Designing a minibinder against an Actinomycetes DUF6194 domain protein

The starting design is a 79-residue minibinder with three helices, set against a DUF6194 domain-containing protein from Actinomycetes.

Target: MKADQVRTYIVERFPDLMVAENFGDIFFIYDPHGDLPPKRQMPFATIVVGDTYDSTSALATDGAFRLNIGLTKDTYLSLFGPVPTIRDENGVYATDYDYTVRDQLMPHPIYAGQHWACVVAPGVETFEALTPLLAEAYGFAARKDANWRARGRSGATGDNSGAVDGDPESR

Starting binder: MIVVYNEKFPLDEIFYFQFNSLLEEKKVEIDDELLEEILKKAPKVIFDIDYDDDEEFDDKMEELFDEFEEMVKEYEKKQ

In silico complex, binder last:
């Protein structure tokens, strides 16, 4: 799969998204009313194309990207078992996983403790097998939004329209 | 190689967008002092949140971003 094919699949299958881009990276955010304040603009899935944020997967090679997915606790535990507990000096989990391996679903090198999973450069068969996980991550984000609004913390307060483009600020 | 969090973007791929969105809303450019304060606080909070507990998640994210807003206000006073 190419990153653009994964992006196209996600935006065609899941409604009510803010799709933000920053340094070529893509953030998929559930935003059913286009009104999320910054503090609620957490993605349920991301596509990372380079080593801008971390170098754990060595993505600087042509065509390499990492798809990251925010799973529920139960799904994470059924796939991988207990979350890792030991981080190195860079905040990366010390595990037996090689985070540079392509086409392998694995715990996220930094966010496995929050039940994130990832795959570097998935092939077609691997991507098809993980599409239920994308649907779950989307449904999880929708549940969080509904519960947040039910507690009276609606984004309709007008502090942020939620239409903020993910366009990065250059330094 | 970028160490832990990109020195240009103090939060990682999951939280960078939210923080950058806040800075754009406030029309603030980050400097090294503000960046250093954020790097001391954000990872500790982010790594300790139970994402499956919706009430805890909402409360801790609200508190974290309230602290970010206060740090930005303090920074603006120095301008």
């Amino acid at each position: 799969m190419k990153a653009d094919q994964v992006r196209t699949y996600i935006v065609e299958r899941f409604p009510d998204l803010m799709v933000a881009e920053n340094f070529g990276d893509i953030f998929f955010i559930y935003d059913p009313h286009g009104d999320l304040p910054p503090k609620r603009q957490m993605p349920f899935a991301t596509i990372v194309v380079g080593d801008t944020y971390d170098s754990t997967s060595a993505l600087a090679t042509d065509g390499a990207f990492r798809l990251n997915i925010g799973l529920t606790k139960d799904t994470y535990l059924s796939l991988f078992g207990p979350v890792p507990t030991i981080r190195d000096e860079n905040g990366v989990y010390a595990t037996d996983y090689d985070y540079t391996v392509r086409d392998q679903l694995m715990p996220h090198p930094i966010y496995a403790g929050q039940h994130w999973a990832c795959v570097v450069a998935p092939g077609v068969e691997t991507f098809e097998a993980l599409t239920p996980l994308l649907a779950e991550a989307y449904g999880f984000a929708a549940r969080k939004d509904a519960n947040w609004r039910a507690r009276g913390r609606s984004g309709a307060t007008g502090d942020n329209s939620g239409a903020v483009d993910g366009d990065p600020e250059s330094r | 190689m970028i160490v832990v969090y990109n020195e240009k973007f103090p939060l990682d791929e999951i939280f960078y967008f939210q923080f950058n969105s806040l800075l754009e809303e406030k029309k603030v450019e980050i400097d090294d002092e503000l960046l250093e304060e954020i790097l001391k606080k954000a990872p500790k909070v982010i790594f300790d949140i139970d994402y499956d507990d919706d009430e805890e998640f909402d409360d801790k994210m609200e508190e974290l971003f309230d602290e970010f807003e206060e740090m930005v206000k303090e920074y603006e006073k120095k301008q």

The binder's first helix lies across the target's strands and neighboring loops, with I14 and F17 in largely hydrophobic surroundings. Its second helix meets the loop around target Y111. Its acidic third helix and the loop before it face target lysines and arginines.

All structures here are computed, and each substitution's effect is judged from how a predictive model rates the interface, with nothing measured. Substitutions are always in the binder, and each candidate is compared with the baseline, the best design so far.

1. V4M+E13L+F47H+F57L. Binder E13 hydrogen-bonds to target T46 and N68 and forms a salt bridge with R66. F47 rests on target R87, I110 and Y111, F57 on target M42, and V4 has no steady partner. The candidate ranks level with the baseline. In a shifted pose, L13 gives up the polar bonds but packs against target F27, V48 and Y53, while H47 loses Y111 and L57 adds Q114. New packing may offset the losses.

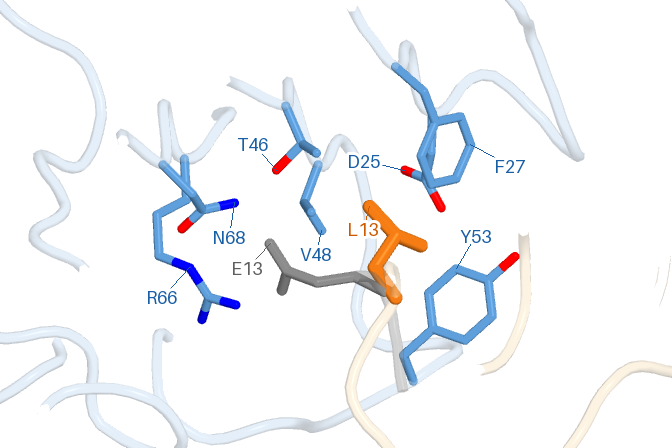
E13L near target T46, R66 and N68, with the old side chain gray, the new one orange and target residues blue. The close-ups each come from a single predicted structure, whose polar contacts are dashed; a bond that most other predictions lack is treated as absent in the text.

2. E13K. This reverses the charge that pairs with target R66 and sits close to target D54. Predicted affinity is essentially unchanged. The lysine finds a salt bridge with target D25 and still lies against V48 and Y53, so this mixed-charge site appears to offer a partner for either sign.

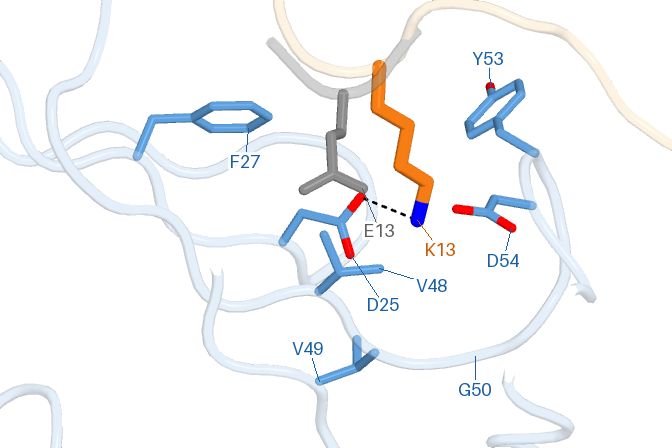
E13K with target D25, V48, Y53 and D54.

3. I14S+F17K+S21A+K60E. Binder I14 nestles against target M42, P43, Y111 and W116, and F17 against target M18, A20, F27, I29 and Q41. S21 hydrogen-bonds to target Q41, while K60 makes no lasting contact. The result is a predicted loss, with no reliable binding arrangement. Making two hydrophobic side chains polar is a plausible cause, although no single substitution can be blamed.

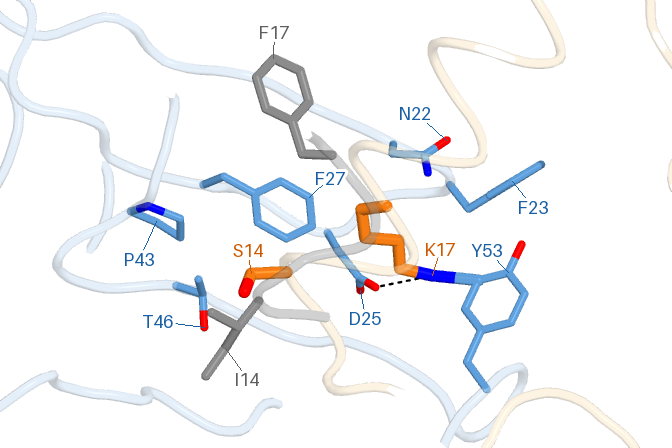
F17K and I14S with target F23, F27, P43 and T46.

4. Q18V. The glutamine hydrogen-bonds to the backbone of target K39 and touches Q41 and M42. This candidate is predicted to bind more weakly, and the model cannot place it with confidence. Valine cannot make that hydrogen bond, and its branching near the backbone suits a helix poorly. Either could contribute.

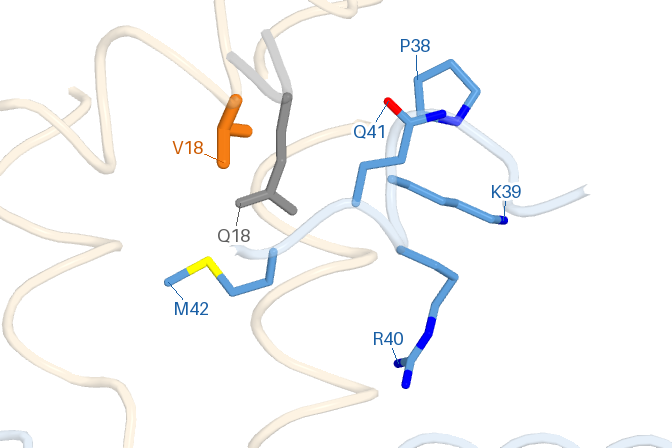
Q18V beside the target loop from P38 to M42.

5. E7R+K8H+D12R+E55K. Binder D12 hydrogen-bonds to target Y111, and E55 leans on target R151. E7 and K8 have no regular partners. The ranking holds about steady. R12 turns toward target D25 and Y53, forming a salt bridge with the former, and binder P10 gains a backbone hydrogen bond to target Y111. These may compensate for the lost aspartate and for K55 sitting beside the like-charged target R151.

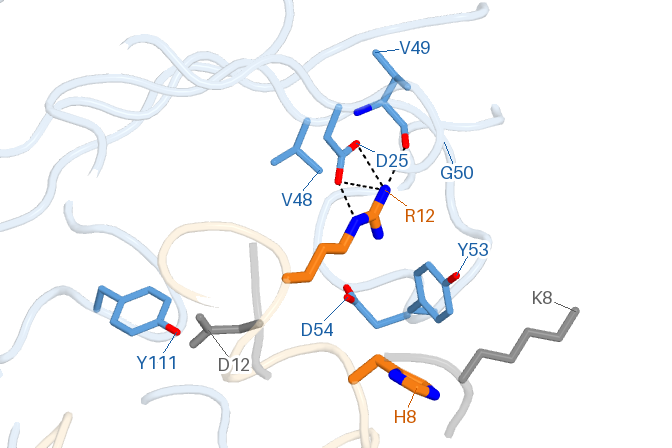
D12R and K8H with target D25, Y53 and Y111.

6. K8R+E62K. Binder E62 forms a salt bridge with target K39, whereas K8 has no stable contact. The pair ranks lower. Neither new side chain engages the target, and binder F47 and E55 lose their packing on target Y111 and R151. Replacing an acid with a base next to a target lysine is the likelier cause, though it is not tested alone.

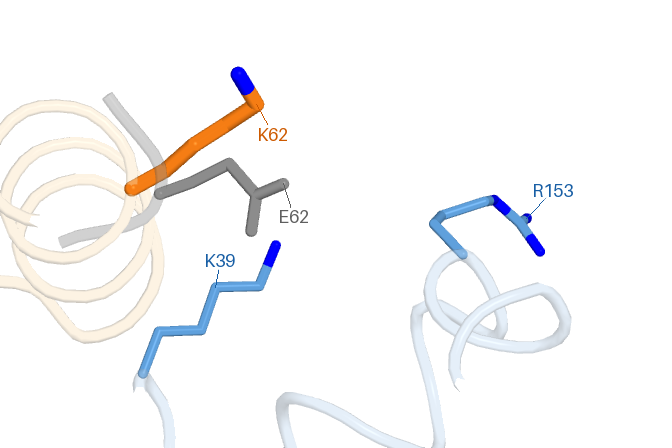
E62K with target K39 and R153.

7. N6H+E13Q+D54N+E55Q. Binder N6 hydrogen-bonds to the backbone of target T52. E13 pairs with target R66, D54 pairs with target R143 and K144, and E55 touches target R151. There is no clear predicted gain or loss. The pose shifts and H6 loses contact. Q13 keeps a hydrogen bond to target T46, N54 bonds to the backbone of target L71 and Q114, and Q55 meets target K144. Neutral polar contacts seem able to replace these salt bridges.

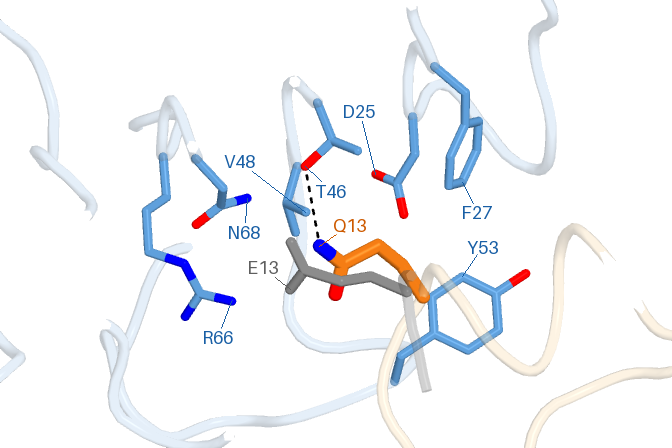
E13Q with target F27, T46, R66 and N68.

8. E62W. The glutamate both packs against target K39 and pairs with its charge. Predicted affinity decreases sharply, and no dependable pose emerges. As in candidate 6, the negative charge is gone, which suggests this basic patch favors an acid. Tryptophan's bulk may add to the penalty.

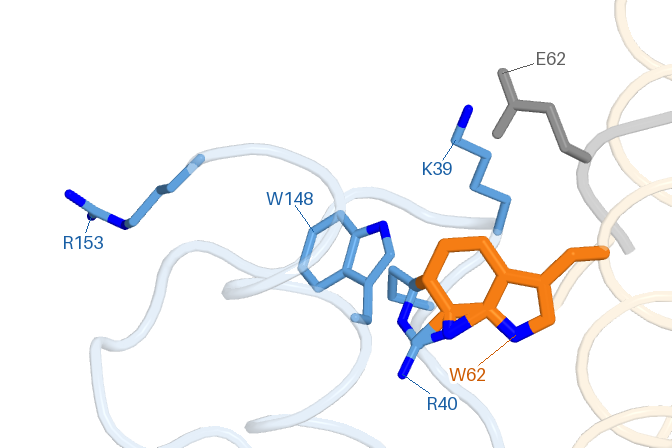
E62W with target K39, R40 and W148.

9. Q18I. The glutamine that bonds to the backbone of target K39 now gives way to isoleucine. The substitution is predicted to destabilize the complex, leaving the binder's placement uncertain. Isoleucine is larger than valine but likewise branched and nonpolar, so both results fit a need for a flexible hydrogen-bonding side chain.

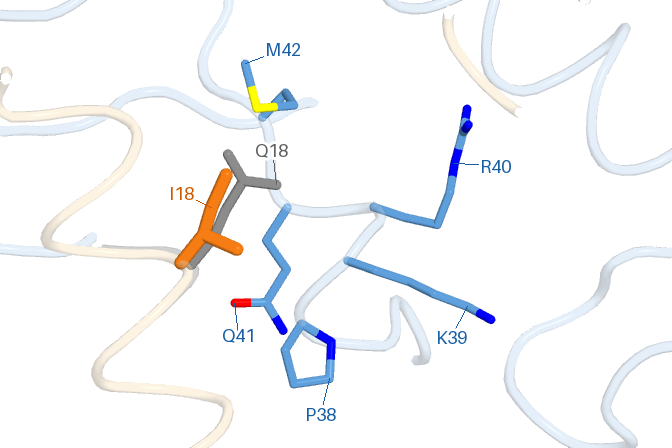
Q18I with target K39, Q41 and M42.

10. N6D+F15L. Binder N6 bonds to the backbone of target T52, and F15 only grazes target Y111. The candidate ranks alongside the baseline. D6 makes no steady contact, L15 remains marginal, and a shift in pose brings binder P10 against target N90 and I110. Together with candidate 7, this suggests the N6 hydrogen bond is dispensable.

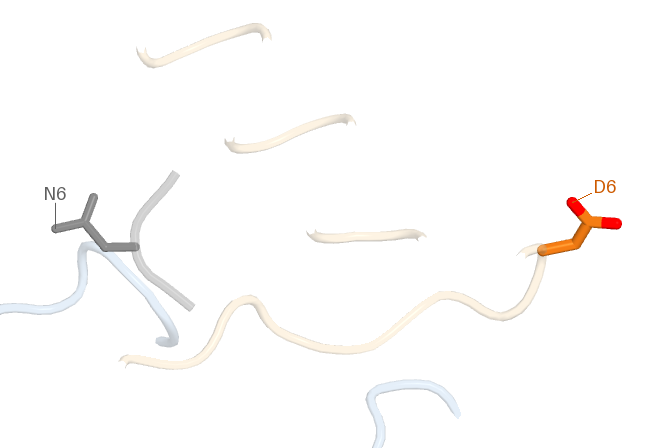
N6D, with the old binder overlaid on the new pose and no target residue near enough to draw.

11. Y16F+E55P. Binder Y16 hydrogen-bonds to target N22 and packs against Y53, while E55 touches target R151. Predicted binding stays much the same. The pose moves, F16 keeps target Y53, and P55 settles against target F140 and K144. The tyrosine hydroxyl therefore looks optional.

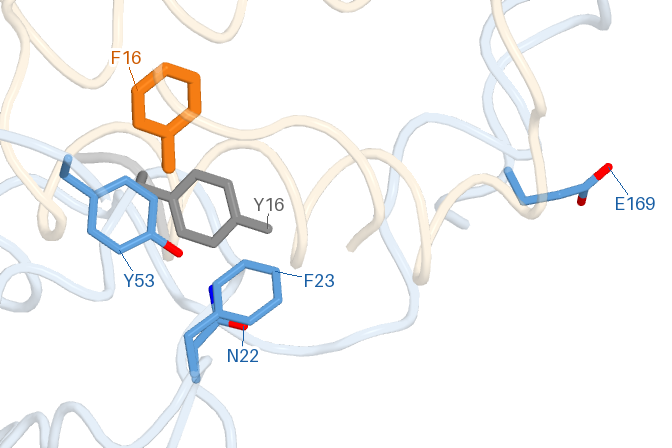
Y16F with target N22, F23 and Y53.

12. E7P+F17Y+I49D+D54E. Binder F17 sits on the hydrophobic patch around target F27, and I49 just brushes target Q114. D54 pairs with target R143 and K144, and E7 has no steady partner. This candidate ranks higher and becomes the baseline. In the shifted pose, Y17 keeps most of the packing and adds a hydrogen bond to target Q41. D49 gains a salt bridge with target R87 and a hydrogen bond to Y93. E54 trades the old salt bridges for contact with target F140, and P7 stays unengaged. The new polar bonds could explain the gain, but their contributions cannot be separated.

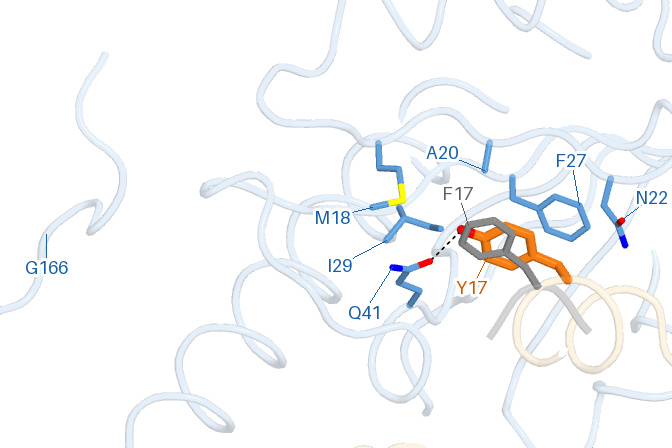
F17Y with target A20, F27, I29 and Q41.

13. D12G. The aspartate, just ahead of the first helix, hydrogen-bonds to target Y111. Predicted affinity increases, and the glycine is carried forward. The backbones of binder G12 and L11 now both hydrogen-bond to target Y111. Glycine's small size and flexibility probably let the loop fit around the tyrosine, a benefit the arginine in candidate 5 would not offer.

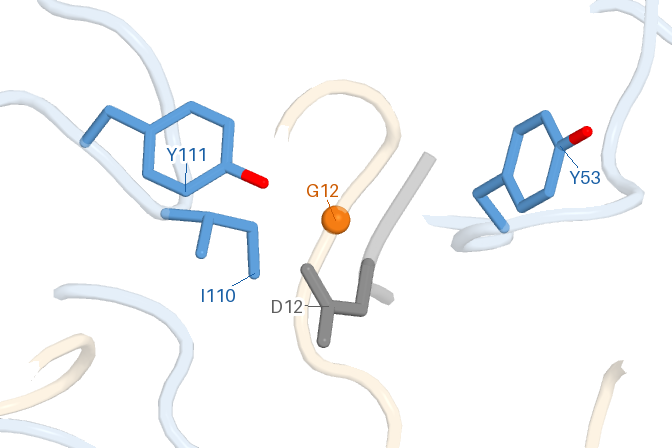
D12G with target Y53, I110 and Y111.

14. Y5T+D50S. Binder Y5 lies against target T52 and Y53, and D50 has no consistent contact. The pair is predicted to bind more tightly, so both join the baseline. T5 retains only target Y53, S50 finds no partner, and binder E54 loses contact with target K73. The contacts do not explain this gain.

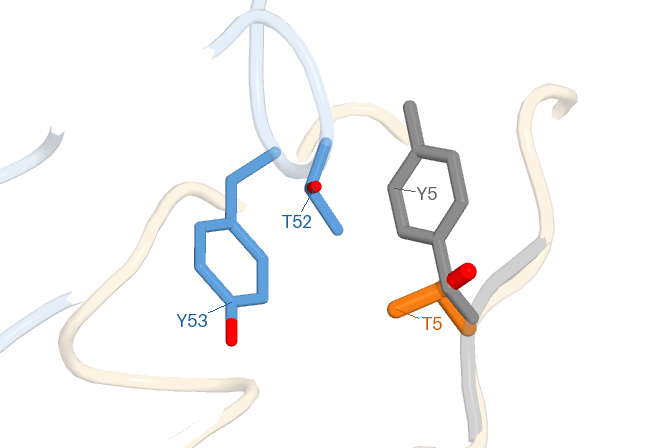
Y5T with target T52 and Y53.

15. E13D+I14E+Y16F+E55L. In this baseline, E13 bonds to target T46, R66, N68 and H108, and I14 packs against target M42, P43, Y111 and W116. Y16 touches target Y53, and E55 pairs with target R151. The predicted loss is large, and the baseline stands. The shorter D13 loses those bonds and sits near the acidic target D25 and D54. E14 bonds to target T46 but leaves M42, P43 and W116. F16 keeps target Y53, while L55 loses the salt bridge. Positions 13, 16 and 55 tolerate other changes, so a charge at hydrophobic position 14 is a leading suspect, possibly worsened by its acidic neighbor.

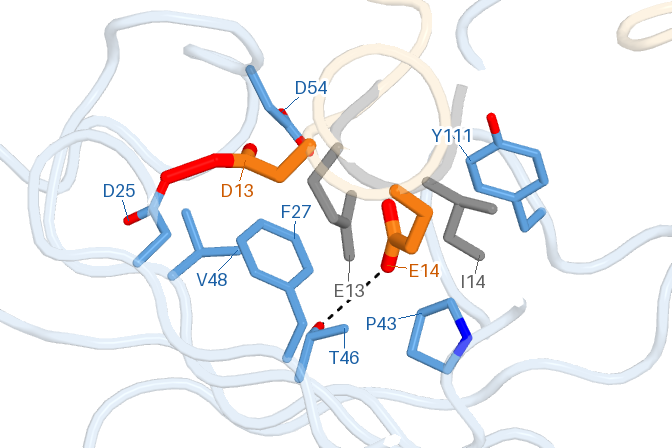
E13D and I14E with target D25, P43, T46, D54 and Y111.

The best design overall is candidate 14, carrying Y5T+E7P+D12G+F17Y+I49D+D50S+D54E. It ranks far higher than the start, and its interface is confidently predicted.

Final binder: MIVVTNPKFPLGEIFYYQFNSLLEEKKVEIDDELLEEILKKAPKVIFDDSYDDEEEFDDKMEELFDEFEEMVKEYEKKQ

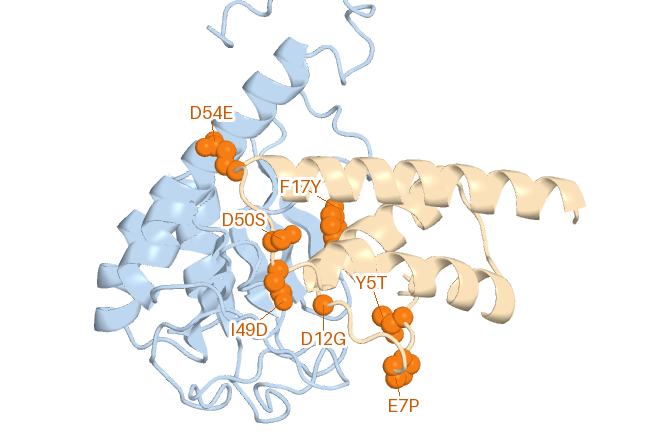
The final complex, with the target pale blue, the binder pale orange and side chains that differ from the start as orange spheres.

The predictions favor an interface built around the binder's first helix. Keep a hydrophobic side chain at 14 and an aromatic one at 17, where tyrosine also reaches target Q41. Glutamine suits 18, bonding to the backbone of the target K39 loop, and glycine suits 12, where the binder's backbone grips target Y111. Position 13 is forgiving, with glutamate, glutamine, leucine and lysine all accommodated.

Farther along, the predictions favor an acid at 62, facing target K39 and R40. Aspartate at 49, paired with target R87, is promising but never tested alone. Avoid valine or isoleucine at 18 and lysine or tryptophan at 62. Small polar or charged residues at 14, and lysine at 17, also look risky, although that evidence comes only from combined substitutions.